User: Here are the two sequences I'm working from. The target is a DUF4143 domain-containing protein from Pseudomonadota:
MEVDFVLESTDRQLIGIEVKAAATVTHDDFRGLKKLQTLTGKRFVSGIVLHDGDQALPFGEGLWAVPFAML
The binder is a nanobody, numbered straight along its chain, and this is the starting design:
QVQLQESGGGSVQAGGSLRLSCVASGSISSILSMDWYRQAPGKQRELVAGIANRGTTNYGDFVKGRFTISRDNAKNTVYLQMDSLKPEDTAVYYCAAATRAGLILLPQYWGHGTQVTVSS

Computed backbone of the complex, before any changes:
């Protein structure tokens, strides 16, 4: 499972970002981010699904659905 | 500046029910979601449930329909109804809130936690 973007800080911390061109977000949309979280352990800071909806909502520890409009 | 105060924790026998409450105060208009997490001794913190400001909810996989998150907007209070409790649900339960100001490091505000103990 691929993650659209993986950002790494100078301290080796990781943020994963998936982009979804739809308003509805489900647990399945976090499959790649959850795999990244498991593989990278404490380096993993945050996994975000950016979406066309209007609500921010958690899907796990450090896993969030965030609207594009909130950027 | 958001303050969160949990209540409703306690001890219950397996199969029982508890209702947790979390009251938000301060800059509450900025809140995007209010959420419940839990952490048992020696385990990683995990999401229990979240409710967005327009009412959409989500639950951790382990919940399996046993817990229900709800909100009373007039009281700025979020509830967690916990039914069919099991000993493995024993943990400190934390209320949390996410705001627009910290979109990368969500959630930004945490309560002090309330202990839930489920005995066999």
């Amino acid at each position: 499972m691929e993650v659209d973007f993986v950002l790494e800080s100078t301290d080796r911390q990781l943020i994963g970002i998936e982009v979804k061109a739809a308003a509805t977000v489900t647990h399945d949309d976090f499959r790649g981010l959850k795999k990244l979280q498991t593989l990278t352990g404490k380096r993993f800071v945050s996994g975000i699904v950016l979406h066309d909806g209007d609500q921010a909502l958690p899907f796990g520890e450090g896993l969030w659905a965030v609207p594009f409009a909130m950027l | 500046q958001v303050q969160l105060q949990e209540s409703g924790g306690g001890s219950v026998q397996a199969g029982g029910s508890l209702r947790l409450s979390c009251v938000a105060s301060g800059s509450i208009s900025s809140i995007l979601s209010m959420d419940w997490y839990r952490q048992a001794p020696g385990k990683q913190r995990e999401l229990v449930a979240g409710i967005a400001n327009r009412g959409t909810t989500n639950y951790g996989d382990f919940v399996k329909g046993r817990f229900t998150i709800s909100r009373d907007n007039a009281k700025n209070t979020v509830y967690l109804q916990m039914d069919s409790l099991k000993p493995e649900d024993t943990a400190v339960y934390y209320c949390a809130a996410a705001t627009r100001a910290g979109l990368i490091l969500l959630p930004q505000y945490w309560g002090h936690g309330t202990q839930v103990t489920v005995s066999s």
What does the site look like?

Expert: It is largely greasy. The target offers I15, I48, L57, P58, F59, W64, V66 and M70, with polar or charged H27, Q55 and E61 among them. In the starting model, binder R45 forms a salt bridge with target E61, L47 lies over target P58, F59 and G60, and CDR2 (roughly binder 52 to 59) hydrogen-bonds target Q55 and H27. CDR3 covers target W64. Everything here, structures and effects alike, is calculated from modelled interfaces; no experiment has tested it, so real binding is unknown.

User: Is the R54G/L105P variant a better binder than the template, meaning the best design so far?

Expert: In the template, R54 makes a salt bridge with target D54 and also meets Q55, while L105 only grazes target V45. Yes, it's the predicted better binder, and both edits carry forward. G54 keeps its backbone hydrogen bond to target Q55 but loses the salt bridge. P105 now rests against target W64 and V66, and that added nonpolar contact may outweigh the lost charge pair.

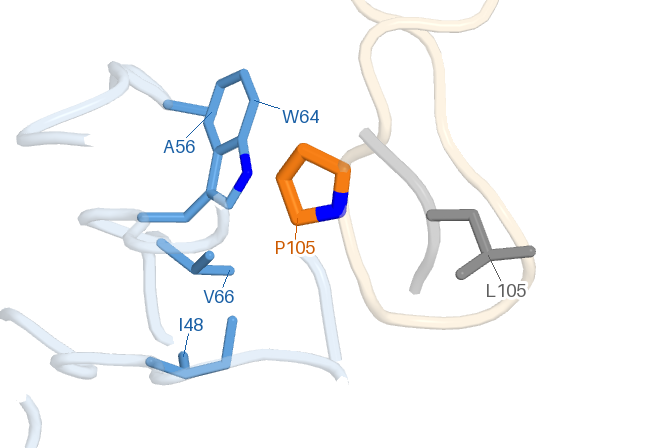
L105P in close-up, with the old side chain gray, the new one orange and target residues I48, A56, W64 and V66 blue. In every panel, a dashed line is a polar contact in that particular model; the text goes by what most predictions agree on, which may be fewer bonds.

User: How does S33V/A52I look for binding?

Expert: S33 sits lightly near target A56, P58 and W64, and A52 lies against target Q55. Poor: predicted binding deteriorates sharply, and the template stays. The model finds no placement it trusts, so new contacts can't be read. Both edits add bulk in close quarters, which may be the trouble, but the two can't be separated.

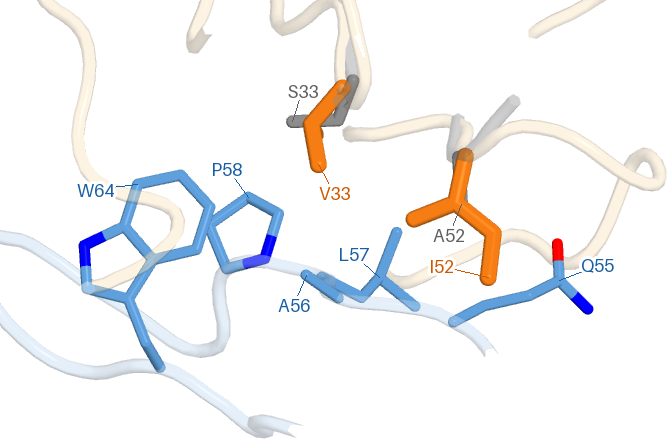
S33V and A52I laid onto the earlier design's pose, near target residues Q55, A56, L57, P58 and W64.

User: What is the net effect on binding when the template is altered to give L32I/R100L?

Expert: L32 touches target A56 and M70; R100 lies along M70 and hydrogen-bonds its backbone. No net effect is predicted, so the template is unchanged. I32 only brushes target A56, and L100 keeps M70 without the hydrogen bond. A52 gains target L57, while N58 loses L57 and its bond to H27. Small gains and losses probably cancel.

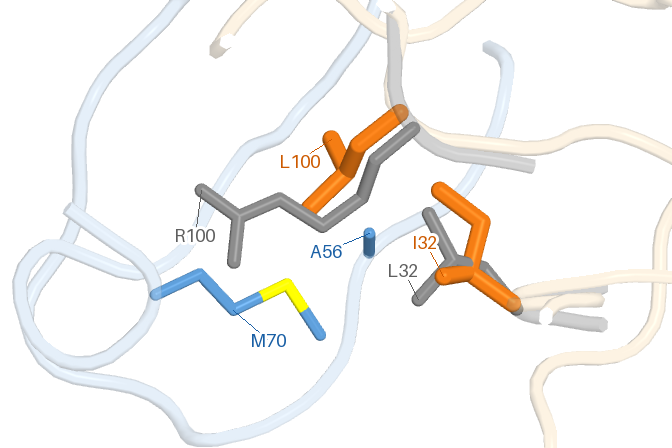
L32I and R100L beside target residues A56 and M70.

User: Tell me whether D35E/A52M/N58K gains or loses affinity for the target.

Expert: D35 rests on target P58 and A52 on Q55. N58 hydrogen-bonds target H27 and the backbone of P58, and touches L57 and F59. The variant loses affinity, by a large predicted margin, and isn't adopted. With no reliable pose, the contacts are silent on why. All three side chains grow, and K58 also brings a charge, so crowding is a plausible cause.

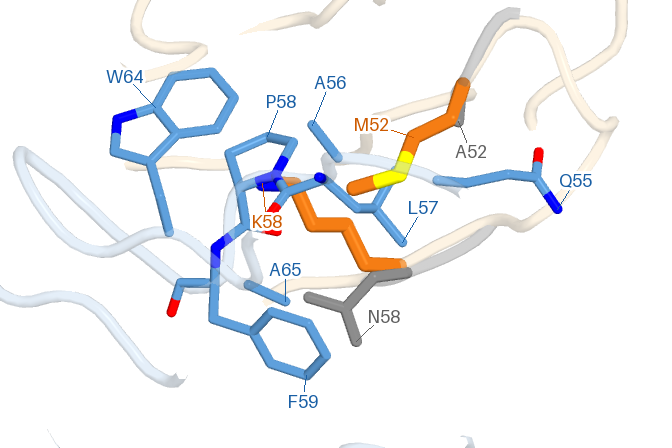
A52M and N58K laid onto the earlier design's pose, near target residues Q55, A56, L57, P58, F59, W64 and A65.

User: Predict the direction in which G55H/T57W/I104H shifts affinity.

Expert: G55 gives a backbone hydrogen bond to target Q55, T57 just reaches L57, and I104 sits on I15. Downward; affinity likely drops a lot, and the template stands. The modelled interface is too uncertain to show new contacts. Two bulky rings enter CDR2, and H104 puts a polar ring where a greasy side chain met target I15; either change could hurt.

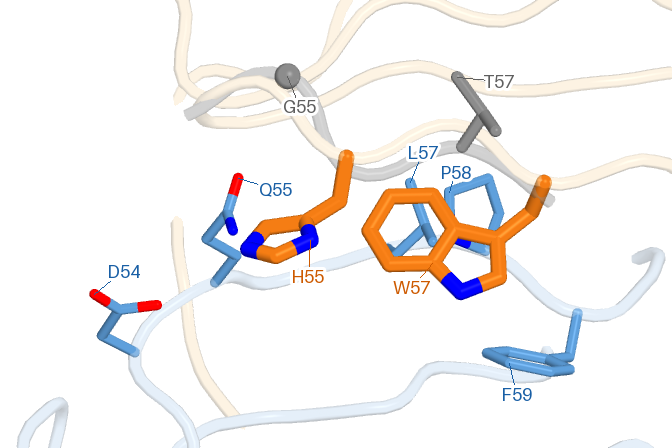
G55H and T57W laid onto the earlier design's pose, near target residues D54, Q55, L57, P58 and F59.

User: Is A52E/A98I/L103I/P105V a better binder than the template?

Expert: A52 meets target Q55, A98 meets W64, L103 meets L71, and P105 meets W64 and V66. No, it's a much poorer binder by prediction, and none of the edits is kept. Again no dependable pose emerges. E52 adds both size and charge where a small alanine sat, which may contribute, but four edits together leave the blame unassigned.

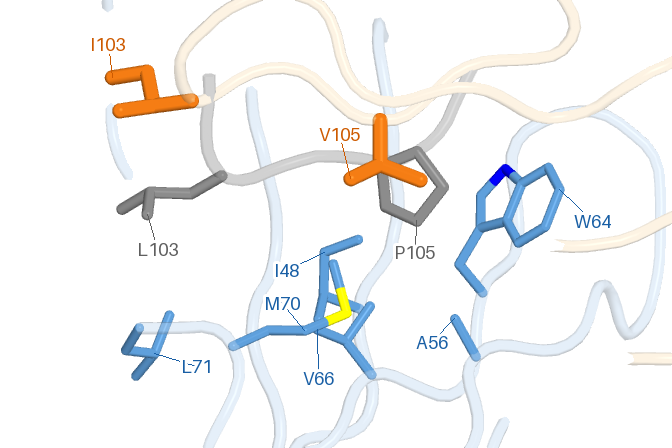
L103I and P105V laid onto the earlier design's pose, near target residues I48, A56, W64, V66, M70 and L71.

User: How does S30N/T56R/R100L/L103G look for binding?

Expert: S30 has no lasting target contact. T56 hydrogen-bonds target Q55 through both backbone and side chain, R100 holds M70, and L103 covers L71. Promising: predicted binding improves, and all four edits join the template. R56 keeps the backbone bond and lies along target Q55. L100 has no steady contact here, and G103 only skims L71. R56's longer side chain may help, though no variant isolates it.

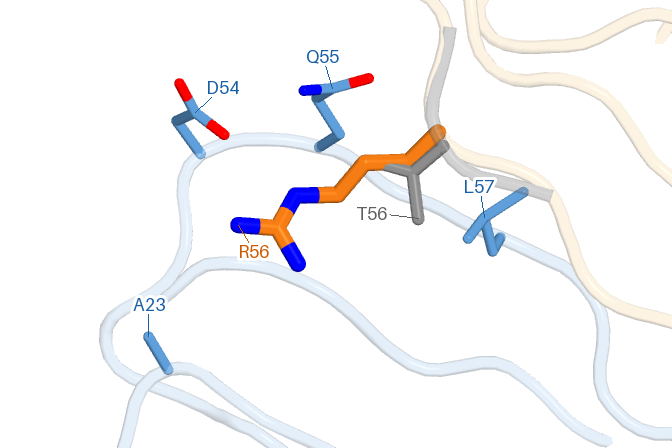
T56R near target residues A23, D54, Q55 and L57.

User: What is the net effect on binding of N58G/A98V?

Expert: N58 hydrogen-bonds the backbone of target P58 and touches F59; A98 sits on W64. A large net loss in binding is predicted, and the template stays. G58 makes no steady contact, V98 still meets target W64, and the binder shifts. D35 and L47 leave target P58, and R45 loses its salt bridge with E61. Removing N58's side chain probably loosens this side, though A98V may share the blame.

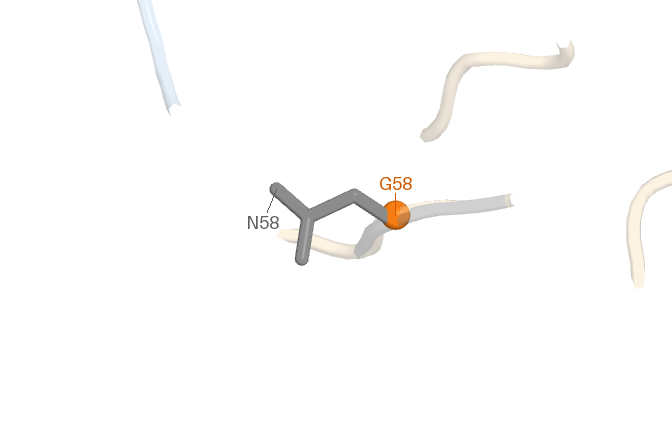
N58G with the old binder laid onto the new pose; no target residue is close enough to be drawn.

User: Tell me whether S33N/G55P/R56E gains or loses affinity.

Expert: S33 lightly touches target A56, P58 and W64, G55 gives its backbone bond to Q55, and R56 bonds and lines Q55. It loses affinity, heavily, in the prediction; the template holds. N33 actually gains a hydrogen bond to the backbone of target A56 and contact with W64, and E56 keeps R56's contacts. P55 loses the backbone bond, as expected of proline, which has no backbone N–H to give. That alone may not explain so large a drop.

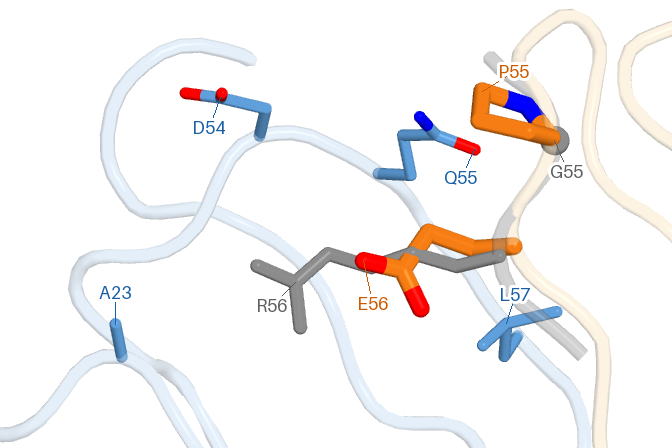
G55P and R56E near target residues A23, D54, Q55 and L57.

User: Predict the direction in which L32R/S33A/G55K/I104Y shifts affinity.

Expert: L32 touches target M70, S33 lies near A56, P58 and W64, G55 bonds Q55 through its backbone, and I104 fits against I15 and I48. Downward; affinity likely drops steeply, so nothing carries over. The pose is unreliable. R32 would set a charge beside greasy M70, a likely handicap, but the other edits can't be cleared.

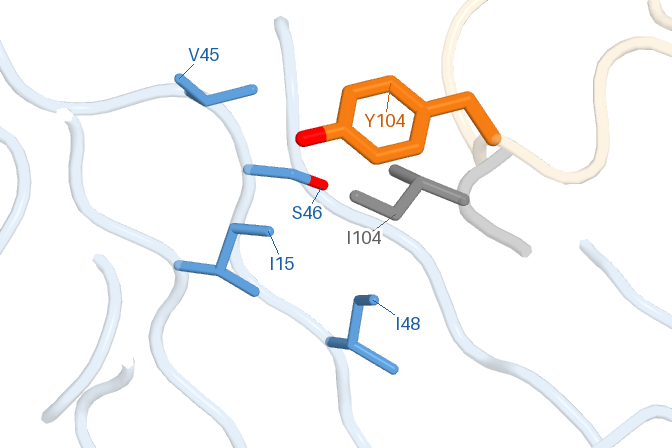
I104Y laid onto the earlier design's pose, near target residues I15, V45, S46 and I48.

User: Is G55D/A98G a better binder than the template?

Expert: G55 makes the backbone bond to target Q55, and A98 rests on W64. No, it's predicted to be a far poorer binder, and both edits are dropped. No trustworthy pose remains. D55 adds a negative side chain in a region that includes target D54, so repulsion is possible; G98 also gives up the methyl group that met W64.

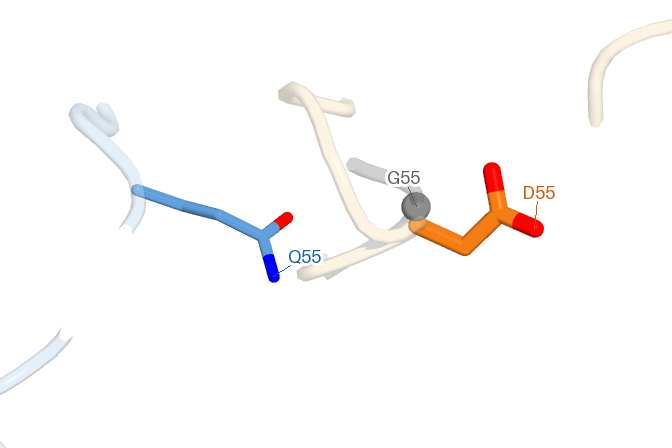
G55D laid onto the earlier design's pose, near target residue Q55.

User: How does L32I/N53S/L106G look for binding?

Expert: L32 touches target M70, N53 has no steady contact, and L106 lies only loosely by W64. Promising: predicted binding improves, and all three edits enter the template. I32 now meets target A56 and W64, L100 takes over M70, and P105 adds I48 but loses its backbone bond to W64. This rearranged greasy contact may be the source of the gain, which belongs to the set rather than to any one edit.

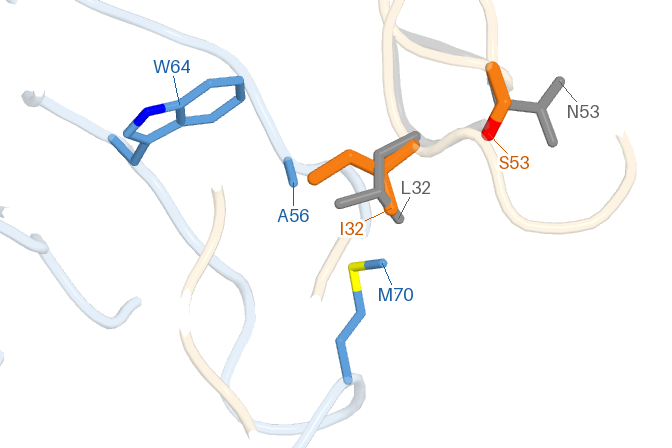
L32I and N53S near target residues A56, W64 and M70.

User: What is the net effect of I51V/N58S/P105Y?

Expert: I51 comes near target L57, N58 bonds the backbone of P58 and touches F59, and P105 meets I48, W64 and V66. A large net loss in binding is predicted, and the template stays. S58 keeps those contacts and adds target L57; Y105 keeps W64 and V66 but not I48. I32 leaves W64 and I104 leaves I15, yet new hydrogen bonds form elsewhere. The contacts don't account for the size of the loss.

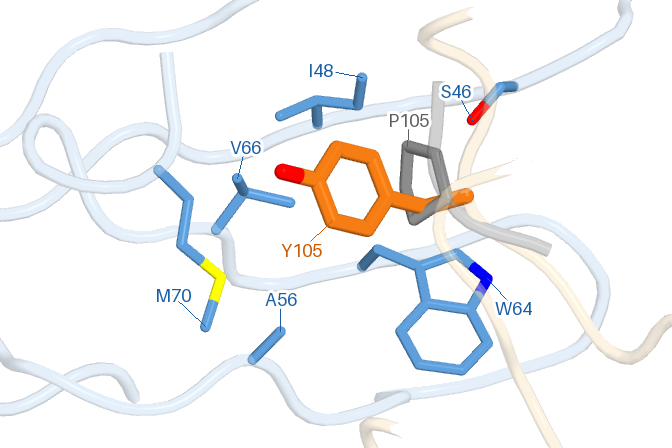
P105Y near target residues S46, I48, A56, W64, V66 and M70.

User: Tell me whether A52L/R56T/L100R/P105L gains or loses affinity.

Expert: A52 meets target Q55 and L57, R56 bonds and lines Q55, L100 covers M70, and P105 meets I48, W64 and V66. It loses affinity, by a wide predicted margin, and the template is retained. No pose is convincing. L52 adds bulk at a position held by a small alanine, one possible cause among four.

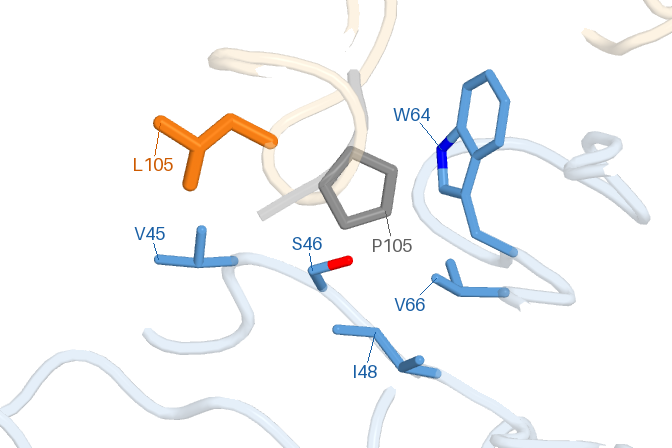
P105L laid onto the earlier design's pose, near target residues V45, S46, I48, W64 and V66.

User: Predict the direction in which S33N/D35G/I51V/L100I shifts affinity.

Expert: S33 grazes target A56, P58 and W64, D35 rests on P58, I51 nears L57, and L100 covers M70. Downward; affinity likely falls far, so the template remains. N33 gains a hydrogen bond to the backbone of target A56 and contact with W64, and I100 keeps M70. G35 and V51 touch nothing steadily. Losing D35's side chain against P58 may matter, but this is a mixed set.

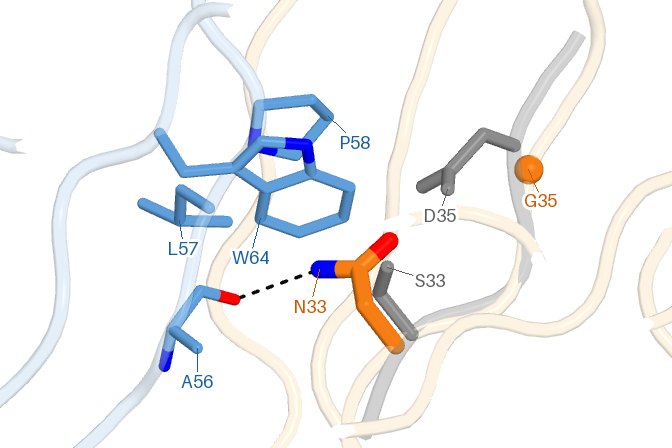
S33N and D35G near target residues A56, L57, P58 and W64.

User: Is R56T/P105L a better binder than the template?

Expert: R56 gives a backbone bond to target Q55 and lies along it, while P105 meets I48, W64 and V66. No, it's a far poorer binder by prediction, and the template keeps both residues. T56 bonds Q55 by its side chain and touches L57, but L105 only skims W64, and I32 and I104 lose their contacts too. The likely reason is lost nonpolar contact around P105. These two edits, also part of the A52L/L100R set, are enough together for a large loss.

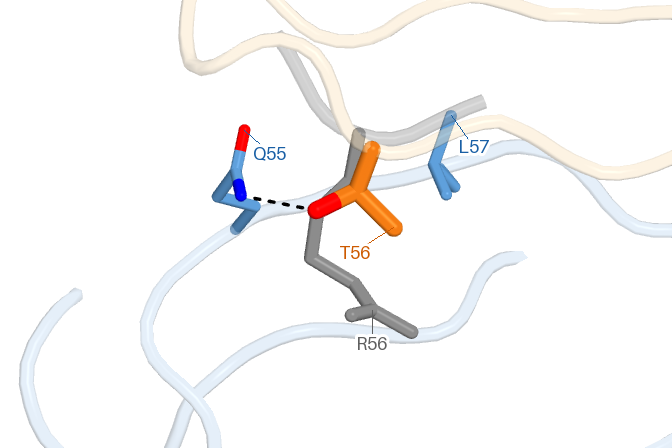
R56T near target residues Q55 and L57.

User: Which design is best overall, and how does it differ from the start?

Expert: The template that came from L32I/N53S/L106G, predicted to be far better than the start. It carries S30N, L32I, N53S, R54G, T56R, R100L, L103G, L105P and L106G:
QVQLQESGGGSVQAGGSLRLSCVASGSISNIISMDWYRQAPGKQRELVAGIASGGRTNYGDFVKGRFTISRDNAKNTVYLQMDSLKPEDTAVYYCAAATLAGGIPGPQYWGHGTQVTVSS

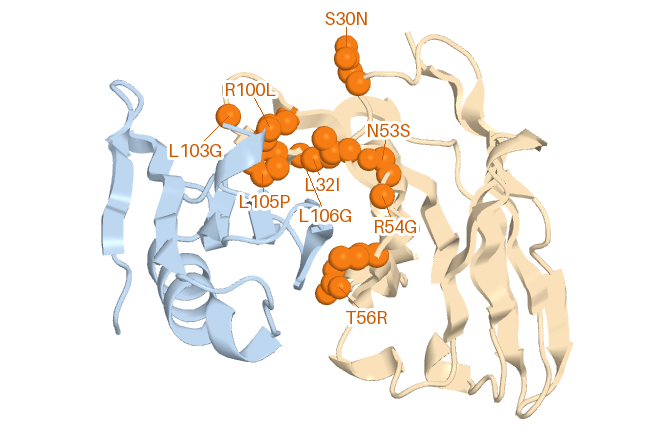
The whole complex, target pale blue and binder pale orange, with the side chains changed from the start as orange spheres.

User: So what does this target want from a binder?

Expert: The predictions favor a compact, mostly nonpolar face with a few well-placed polar contacts. In CDR3, they favor P105 against target I48, W64 and V66: valine, tyrosine and leucine there all appear in losing sets. Keep I104 greasy for target I15, and A98 small but not glycine for W64. L100 suits M70, and glycine is acceptable at 103 and 106 within the winning sets.

In CDR2, keep G55, whose backbone bonds target Q55; every replacement tried comes with a large loss. Keep A52 small, since isoleucine, methionine, glutamate and leucine all fail in company. R56 beside Q55 looks better than threonine or glutamate, and N58 should keep its hydrogen bond to the backbone of P58, although N58S shows that this bond alone isn't enough.

In CDR1, I32 suits target A56 and W64, while D35 against P58 and small S33 are best left alone. The framework contacts were never edited, but R45 with target E61 and L47 over P58, F59 and G60 look worth preserving. Avoid added bulk in CDR2 and charge facing the greasy patch. Most edits were tried in groups, so these are leanings for single positions, not proofs.